A surface that mixes nonpolar helical side chains with charged and amide groups asks a binder to cover greasy patches without stranding polar atoms away from water. Here that surface belongs to a putative Fis-like DNA-binding protein from Gammaproteobacteria, and the binder is a nanobody. All structures and binding outcomes below are computed, with no measurements behind them.

Target sequence: MGPGPANDEPAAVSSSSGERTETLGQSVTRAVQNYLGAMEEQRVDDLYELVLTQVERPLLECAMRHTGDNQSRAAELLGVSRGTLRARLKKYGML

Starting nanobody: QVQLQESGGGLVQPGGSLRLSCAASGTIISITSMGWYRQAPGKERELVASISIKGRTKYAESVEGRFTISRDNVKNTLYLQMNSLKPEDTAMYYCRDYVSNSWGQGTQVTVSS

Predicted complex (target, then binder):
């Protein structure tokens, strides 16, 4: 039995001006497929970390923007300690 | 939105050197995978060198030992150091960000006497 009805796409994340929506999982799937396609015959050994960093950076940006650059409130929003948040911000050059 | 701008091309004599630059915006080059490609007239675009998020590099056989791909995280710029240039290296050179599948506009390298 197939995974579900054709053309029934749940909405979860606004994307482009084309009024198309896709779930977060679908966005990641598409990005991974595009990346692997762009790499063609090249060896890929960085997929896990690359995907995590590409998602984590905009997550942190959104949390900081939402909280007016208040690290304590952003950490609370994200469900992590302020120390953890600062380490991640440093990793992405956002300090 | 990722934007890439190449520079550093030009006319050089065989045996000479050039360093190409690719200034990036809309991404942080230290957390993405990038590459340099080239296209000579009438030929397909081919991979020259690539660098992964962890810094692993790959080179086309024709340039290995002569070209070096690198990144400057402060300037958010990808480089291609090209040494011992040959007429066969004449091409338009492009940088590429694999995650966004974005290309720069290219910079011309011409190797002739």

Numbering runs sequentially along each chain, not by an antibody scheme. Replacements are always in the nanobody, and each round is compared with the parent sequence, the best design so far.

## Round 1: positions 33 and 56

S33 rests against target Y35, and R56 forms a salt bridge with target D45. What follows from S to I at position 33 and R to E at position 56?

Predicted binding is greatly reduced, and no reliable complex emerges. Glutamate may repel D45, or isoleucine may crowd Y35. The parent sequence stays.

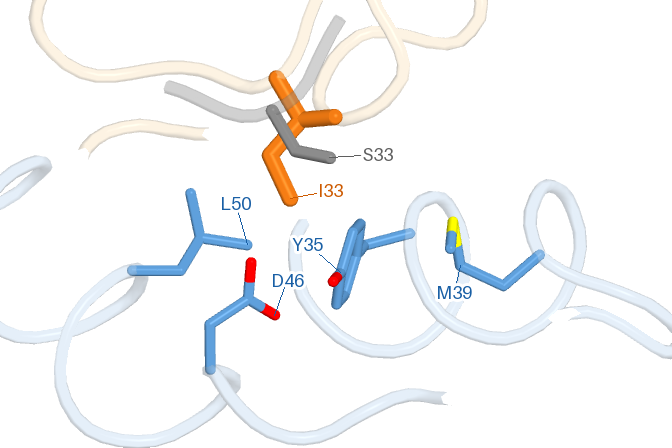
S to I at position 33 near target Y35 and M39, with the old side chain gray, the new one orange and target residues blue. Each close-up shows one of several predicted models, with close polar atoms joined by dashes; only those that persist from model to model count as bonds in the text.

## Round 2: positions 50 and 52

In CDR2, S50 hydrogen-bonds to target Q42 and S52 grazes target D46. How do S to K at position 50 and S to G at position 52 fare?

The design ranks far worse and cannot be placed on the target with confidence. Lysine may be too long for position 50, while glycine could loosen the loop.

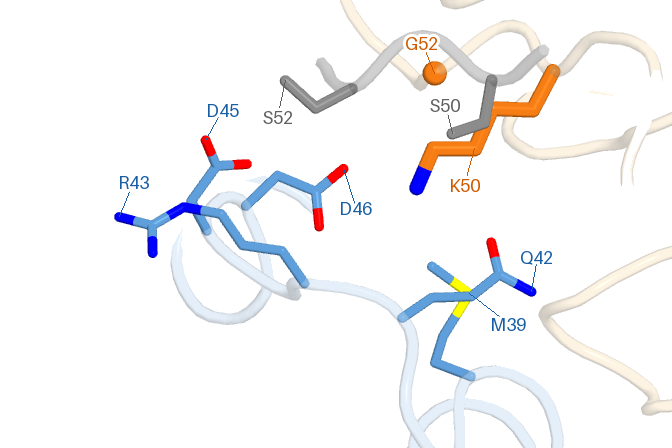
S to K at position 50 and S to G at position 52, with target Q42 and D46.

## Round 3: positions 28, 53 and 98

I28 lies against target R57. I53 contacts target D46, E49 and T53, with a backbone hydrogen bond to D46. Y98 covers target Y35, A38 and M39 and hydrogen-bonds to Q42. What happens with I to A at position 28, I to M at position 53 and Y to F at position 98?

Predicted binding is improved, and this becomes the parent sequence. A28 only brushes R57, M53 trades D46 for target L50, and F98 keeps its packing without the Q42 bond. Binder K54 gains a salt bridge to target E49. Better nonpolar fit may contribute, though no single replacement can take the credit.

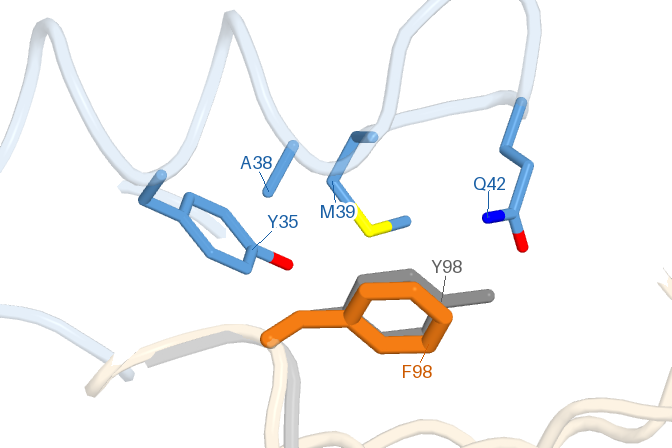
Y to F at position 98, with target Y35, A38, M39 and Q42.

## Round 4: positions 32 and 33

T32 lightly touches target L50 and Q54, while S33 now only skims target Y35 and M39. What do T to S at position 32 and S to A at position 33 do?

The nanobody is predicted to bind more tightly, and both replacements carry forward. S32 remains marginal, but A33 settles against Y35, and binder F98 gains a backbone-to-backbone hydrogen bond with that tyrosine. Binder V99 shifts from Y35 to target A31, and binder K58 takes over from L47 against target Q42. A small nonpolar side chain plausibly suits the tyrosine ring.

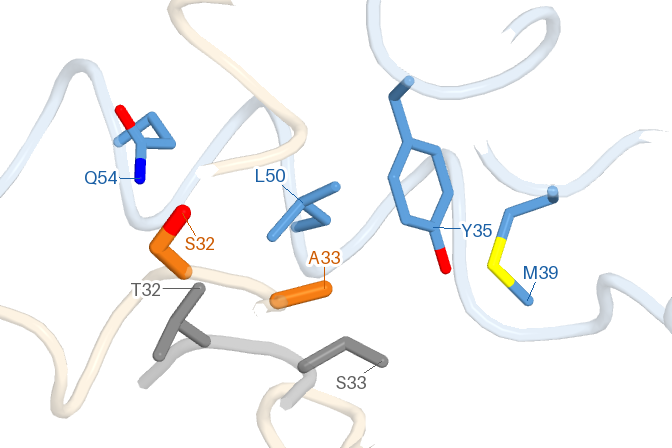
T to S at position 32 and S to A at position 33, with target Y35, L50 and Q54.

## Round 5: positions 98 and 101

Besides its backbone bond, F98 packs against target Y35, A38 and M39, and N101 meets target N34. How does CDR3 respond to F to V at position 98 and N to K at position 101?

Predicted affinity decreases sharply, leaving no trustworthy binding geometry. Valine is probably too short to cover the patch, although the lysine may also matter.

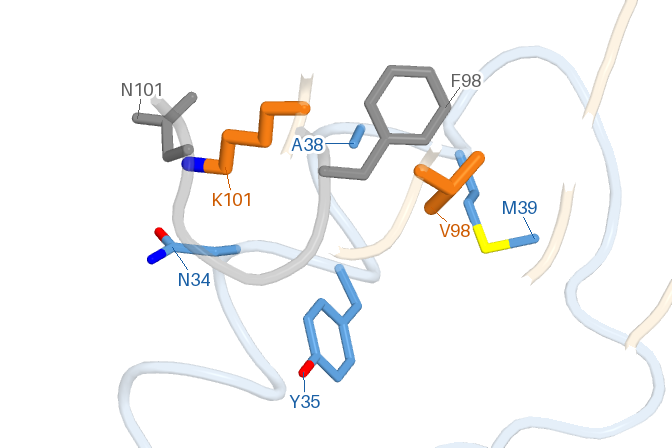
F to V at position 98 and N to K at position 101, with target N34, Y35, A38 and M39.

## Round 6: positions 54 and 100

K54 pairs with target E49, while S100 hardly reaches target N34. What comes of K to Y at position 54 and S to N at position 100?

This variant ranks far below the parent sequence, with its placement uncertain. Losing the positive charge beside E49 is a likely cause, but the pair is not separated.

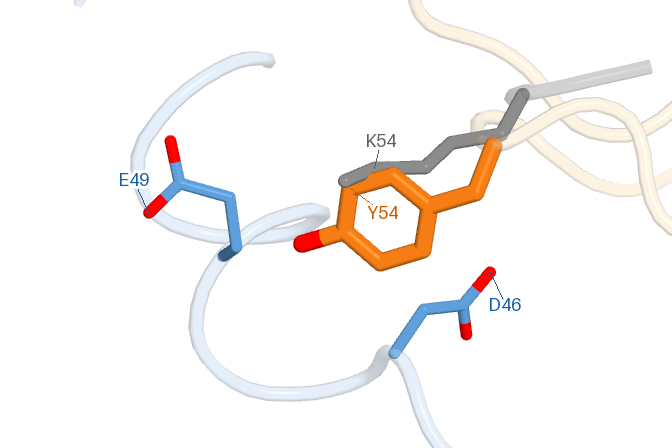
K to Y at position 54, with target D46 and E49.

## Round 7: positions 58, 99 and 100

K58 leans on target Q42. V99 contacts target A31, L50 and Q54, and its backbone bonds to target N34, which S100 grazes. What about K to N at position 58, V to F at position 99 and S to G at position 100?

Binding is predicted to be much weaker. N58 still meets Q42, G100 has no lasting contact, and F99 additionally reaches target V32 and V51. However, the binder's K54 salt bridge and F98 backbone bond disappear, suggesting that the larger ring displaces its neighbors.

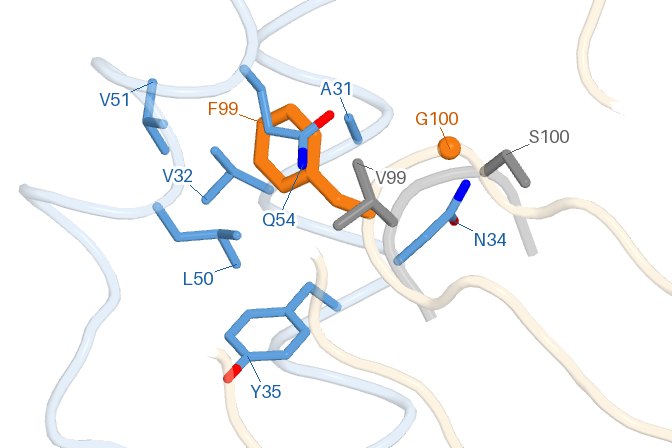
V to F at position 99 and S to G at position 100, with target A31, V32, N34, L50 and V51.

## Round 8: positions 28 and 31

A28 currently rests on target R57. I31 contacts target T53, Q54 and R57, with a backbone bond to Q54. Where do A to W at position 28 and I to Q at position 31 lead?

Predicted binding is essentially unchanged, so the parent sequence stays. W28 lies on R57, and Q31 adds hydrogen bonds to R57 and the T53 backbone. The cost of dehydrating an amide, along with loss of the binder's K54 salt bridge, may offset them.

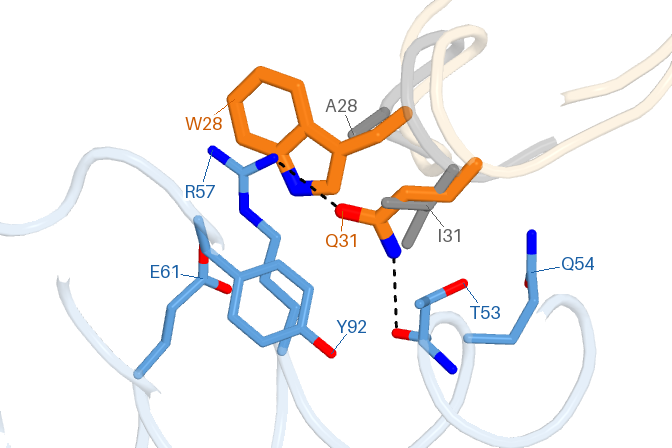
A to W at position 28 and I to Q at position 31, with target T53, Q54 and R57.

## Round 9: positions 32 and 98

S32 sits at the fringe of target L50 and Q54, and F98 covers target Y35, A38 and M39. What is the effect of S to T at position 32 and F to M at position 98?

The design ranks about level and is not adopted. T32 stays peripheral, while M98 retains the A38 contact and the backbone bond to Y35. A long nonpolar side chain apparently can stand in for the ring.

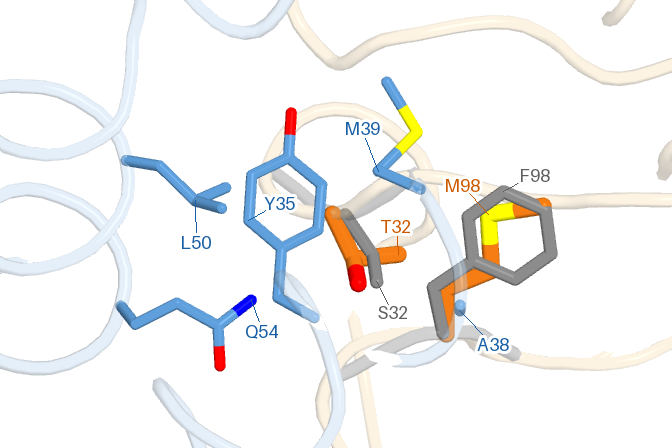
S to T at position 32 and F to M at position 98, with target Y35, A38 and L50.

## Round 10: positions 32 and 52

S32 makes glancing contact with target L50 and Q54, as S52 does with target D46. How does S to N at both positions turn out?

Predicted affinity decreases. N32 adds nothing, while N52 hydrogen-bonds to target D45 and presses on D46. Binder K54 leaves target E49 for D45, so the new bonds may come at the price of a more useful salt bridge.

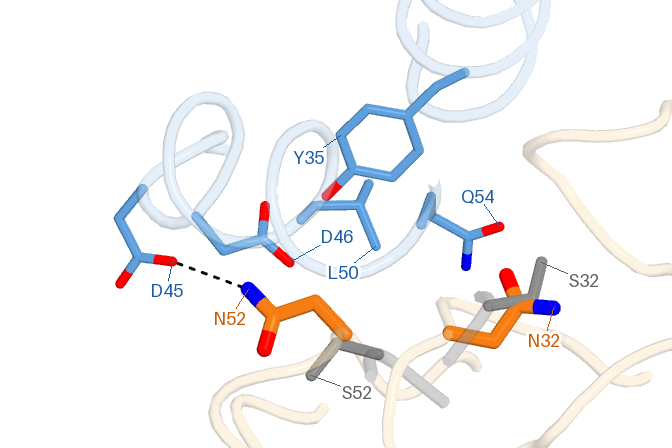
S to N at positions 32 and 52, with target D45, D46, L50 and Q54.

## Round 11: positions 50, 53 and 58

S50 and K58 both engage target Q42, and M53 lies across target E49, L50 and T53. What results from S to Y at position 50, M to S at position 53 and K to T at position 58?

Predicted binding is strongly reduced. Y50 meets target M39, T58 scarcely reaches Q42, and S53 bonds to target D46 while giving up E49 and T53. The binder's K54 salt bridge and F98 backbone bond vanish too. Added bulk at 50 and lost bulk at 53 may both disturb the fit.

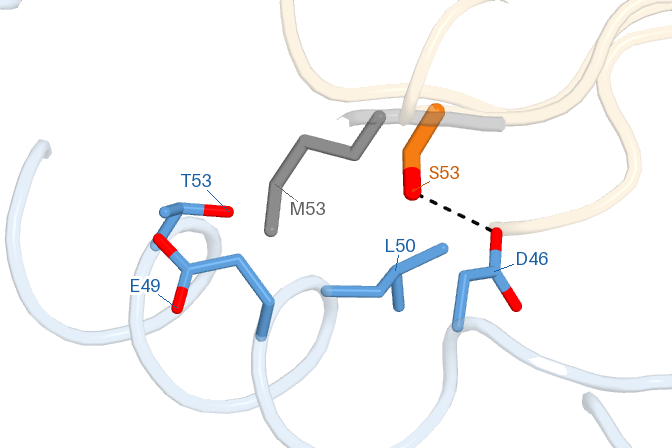
M to S at position 53, with target D46, E49, L50 and T53.

## Round 12: positions 28 and 52

A28 contacts target R57, and S52 just brushes target D46. How do A to Y at position 28 and S to K at position 52 fare?

Predicted affinity increases, giving a new parent sequence. Y28 packs against R57 and target E61 and hydrogen-bonds to the latter, while K52 bonds to the backbone of target R43. Both seem long enough to find partners without disrupting other contacts, and lysine may also suit the nearby acidic residues.

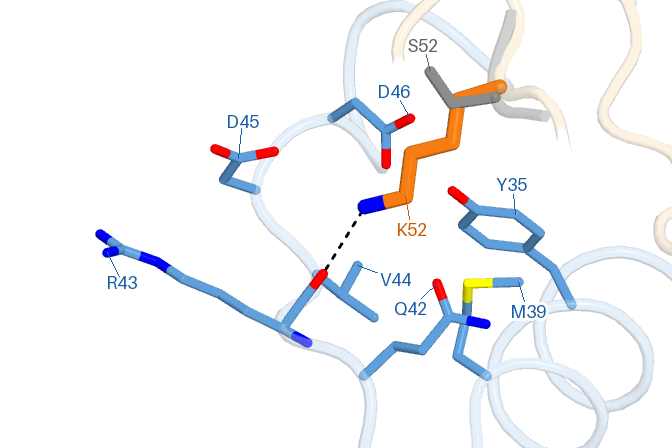
S to K at position 52, with target R43, D45 and D46.

## Round 13: positions 58 and 99

K58 touches target Q42, and V99 sits among target A31, L50 and Q54. What happens with K to Y at position 58 and V to L at position 99?

The variant ranks worse. Y58 keeps Q42 and L99 adds target Y35, but the binder loses its F98 backbone bond and the packing of R96 on target A38. As in round 7, extra bulk at 99 may shift CDR3, though both rounds also replace K58.

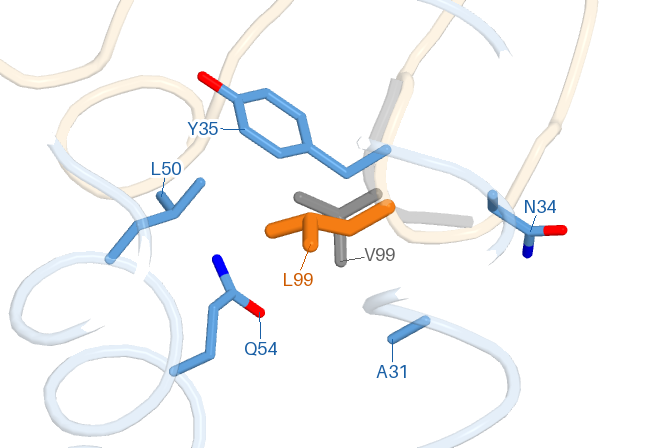
V to L at position 99, with target A31, Y35, L50 and Q54.

## Round 14: positions 30 and 100

S30 has no persistent partner, and S100 only skims target N34. What do S to D at position 30 and S to I at position 100 bring?

The nanobody is predicted to bind more weakly. D30 forms a salt bridge with target R57, and I100 still hardly meets N34. These contacts do not explain the decline.

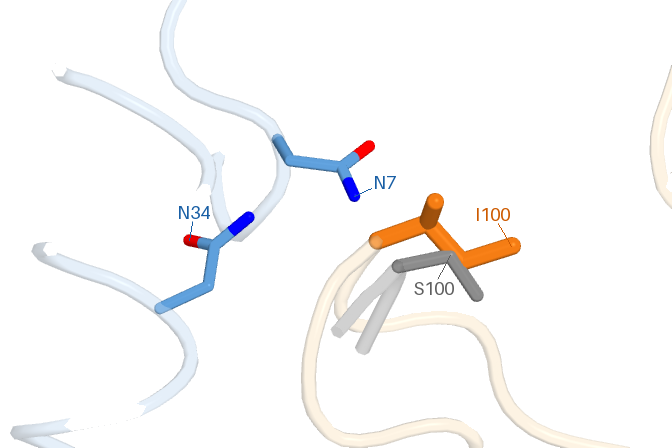
S to I at position 100, with target N7 and N34.

## Round 15: positions 52 and 53

K52 bonds to the backbone of target R43, and M53 spans target E49, L50 and T53. What follows from K to S at position 52 and M to F at position 53?

Predicted binding is reduced. S52 loses the R43 bond, while F53 keeps methionine's partners and adds target D46. Either the missing lysine or the less adaptable ring could be responsible.

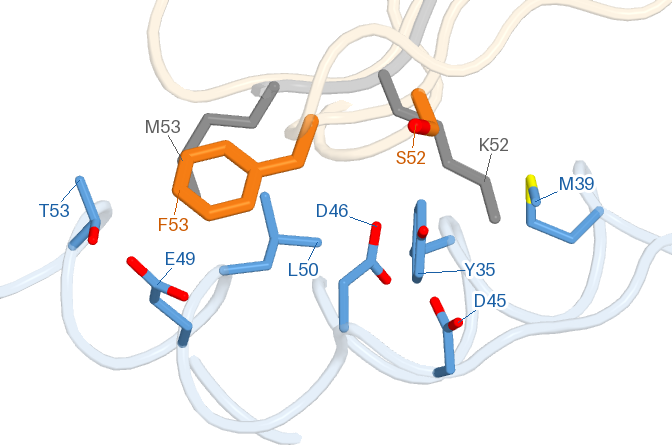
K to S at position 52 and M to F at position 53, with target D46, E49, L50 and T53.

## Round 16: positions 58 and 98

K58 meets target Q42, while F98 rests on target A38 and M39 and bonds to the Y35 backbone. How do K to N at position 58 and F to R at position 98 turn out?

The design ranks far worse. N58 nearly loses Q42, whereas R98 preserves phenylalanine's contacts and hydrogen-bonds to Q42. Binder I31 and V99 each lose some packing. Holding a charge against a nonpolar patch probably costs more than the new bond returns.

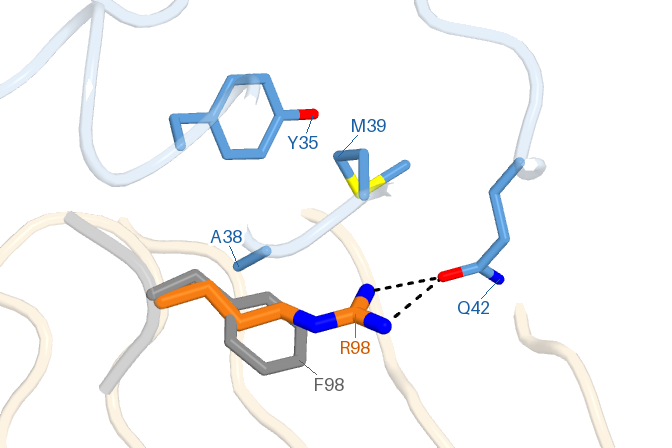
F to R at position 98, with target Y35, A38, M39 and Q42.

## Round 17: positions 50 and 53

S50 now only grazes target Q42, and M53 contacts target E49, L50 and T53. What comes of S to V at position 50 and M to F at position 53?

Predicted affinity decreases steeply. V50 lightly touches target M39 and Q42, and F53 keeps the same partners, so the contacts offer little explanation. The milder decline with F53 in round 15 hints that replacing S50 is costly.

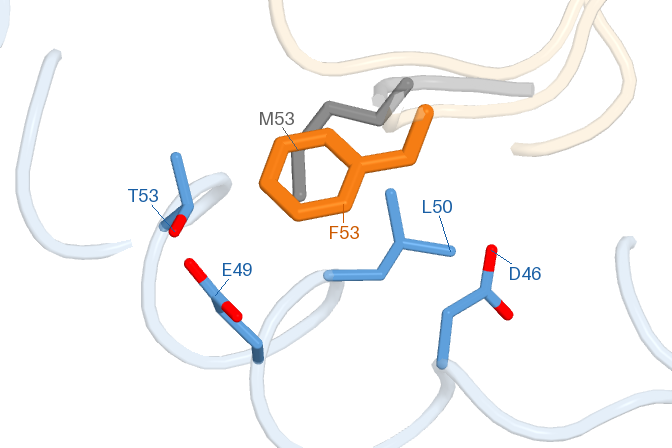
M to F at position 53, with target D46, E49, L50 and T53.

## What this target wants

The best design comes from round 12. It carries Y28, S32, A33, K52, M53 and F98, ranks far better than the start, and has a confidently predicted interface.

Final nanobody: QVQLQESGGGLVQPGGSLRLSCAASGTYISISAMGWYRQAPGKERELVASIKMKGRTKYAESVEGRFTISRDNVKNTLYLQMNSLKPEDTAMYYCRDFVSNSWGQGTQVTVSS

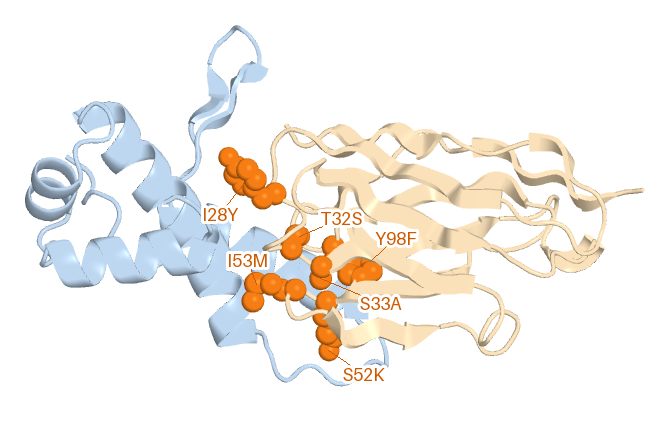
The final complex, with the target pale blue, the binder pale orange and side chains that differ from the start as orange spheres.

The predictions favor a nonpolar center: small A33 against target Y35, flexible M53 across target E49, L50 and T53, and compact V99 beside target A31, L50 and Q54. Position 98 suits phenylalanine, or apparently methionine, over target A38. Backbone hydrogen bonds from binder I31, F98 and V99 reach target Q54, Y35 and N34, respectively.

Around that center, they favor long side chains with polar ends: K54 and R56 opposite target E49 and D45, K52 at the target R43 backbone, and Y28 at target R57 and E61.

Because replacements come in groups, the cautions are inferences. The predictions argue against replacing S50 or K58, removing the positive charges at 54 and 56, enlarging V99, putting serine or phenylalanine at 53, or placing a short or charged residue at 98. They give little reward for a new contact that displaces an established one.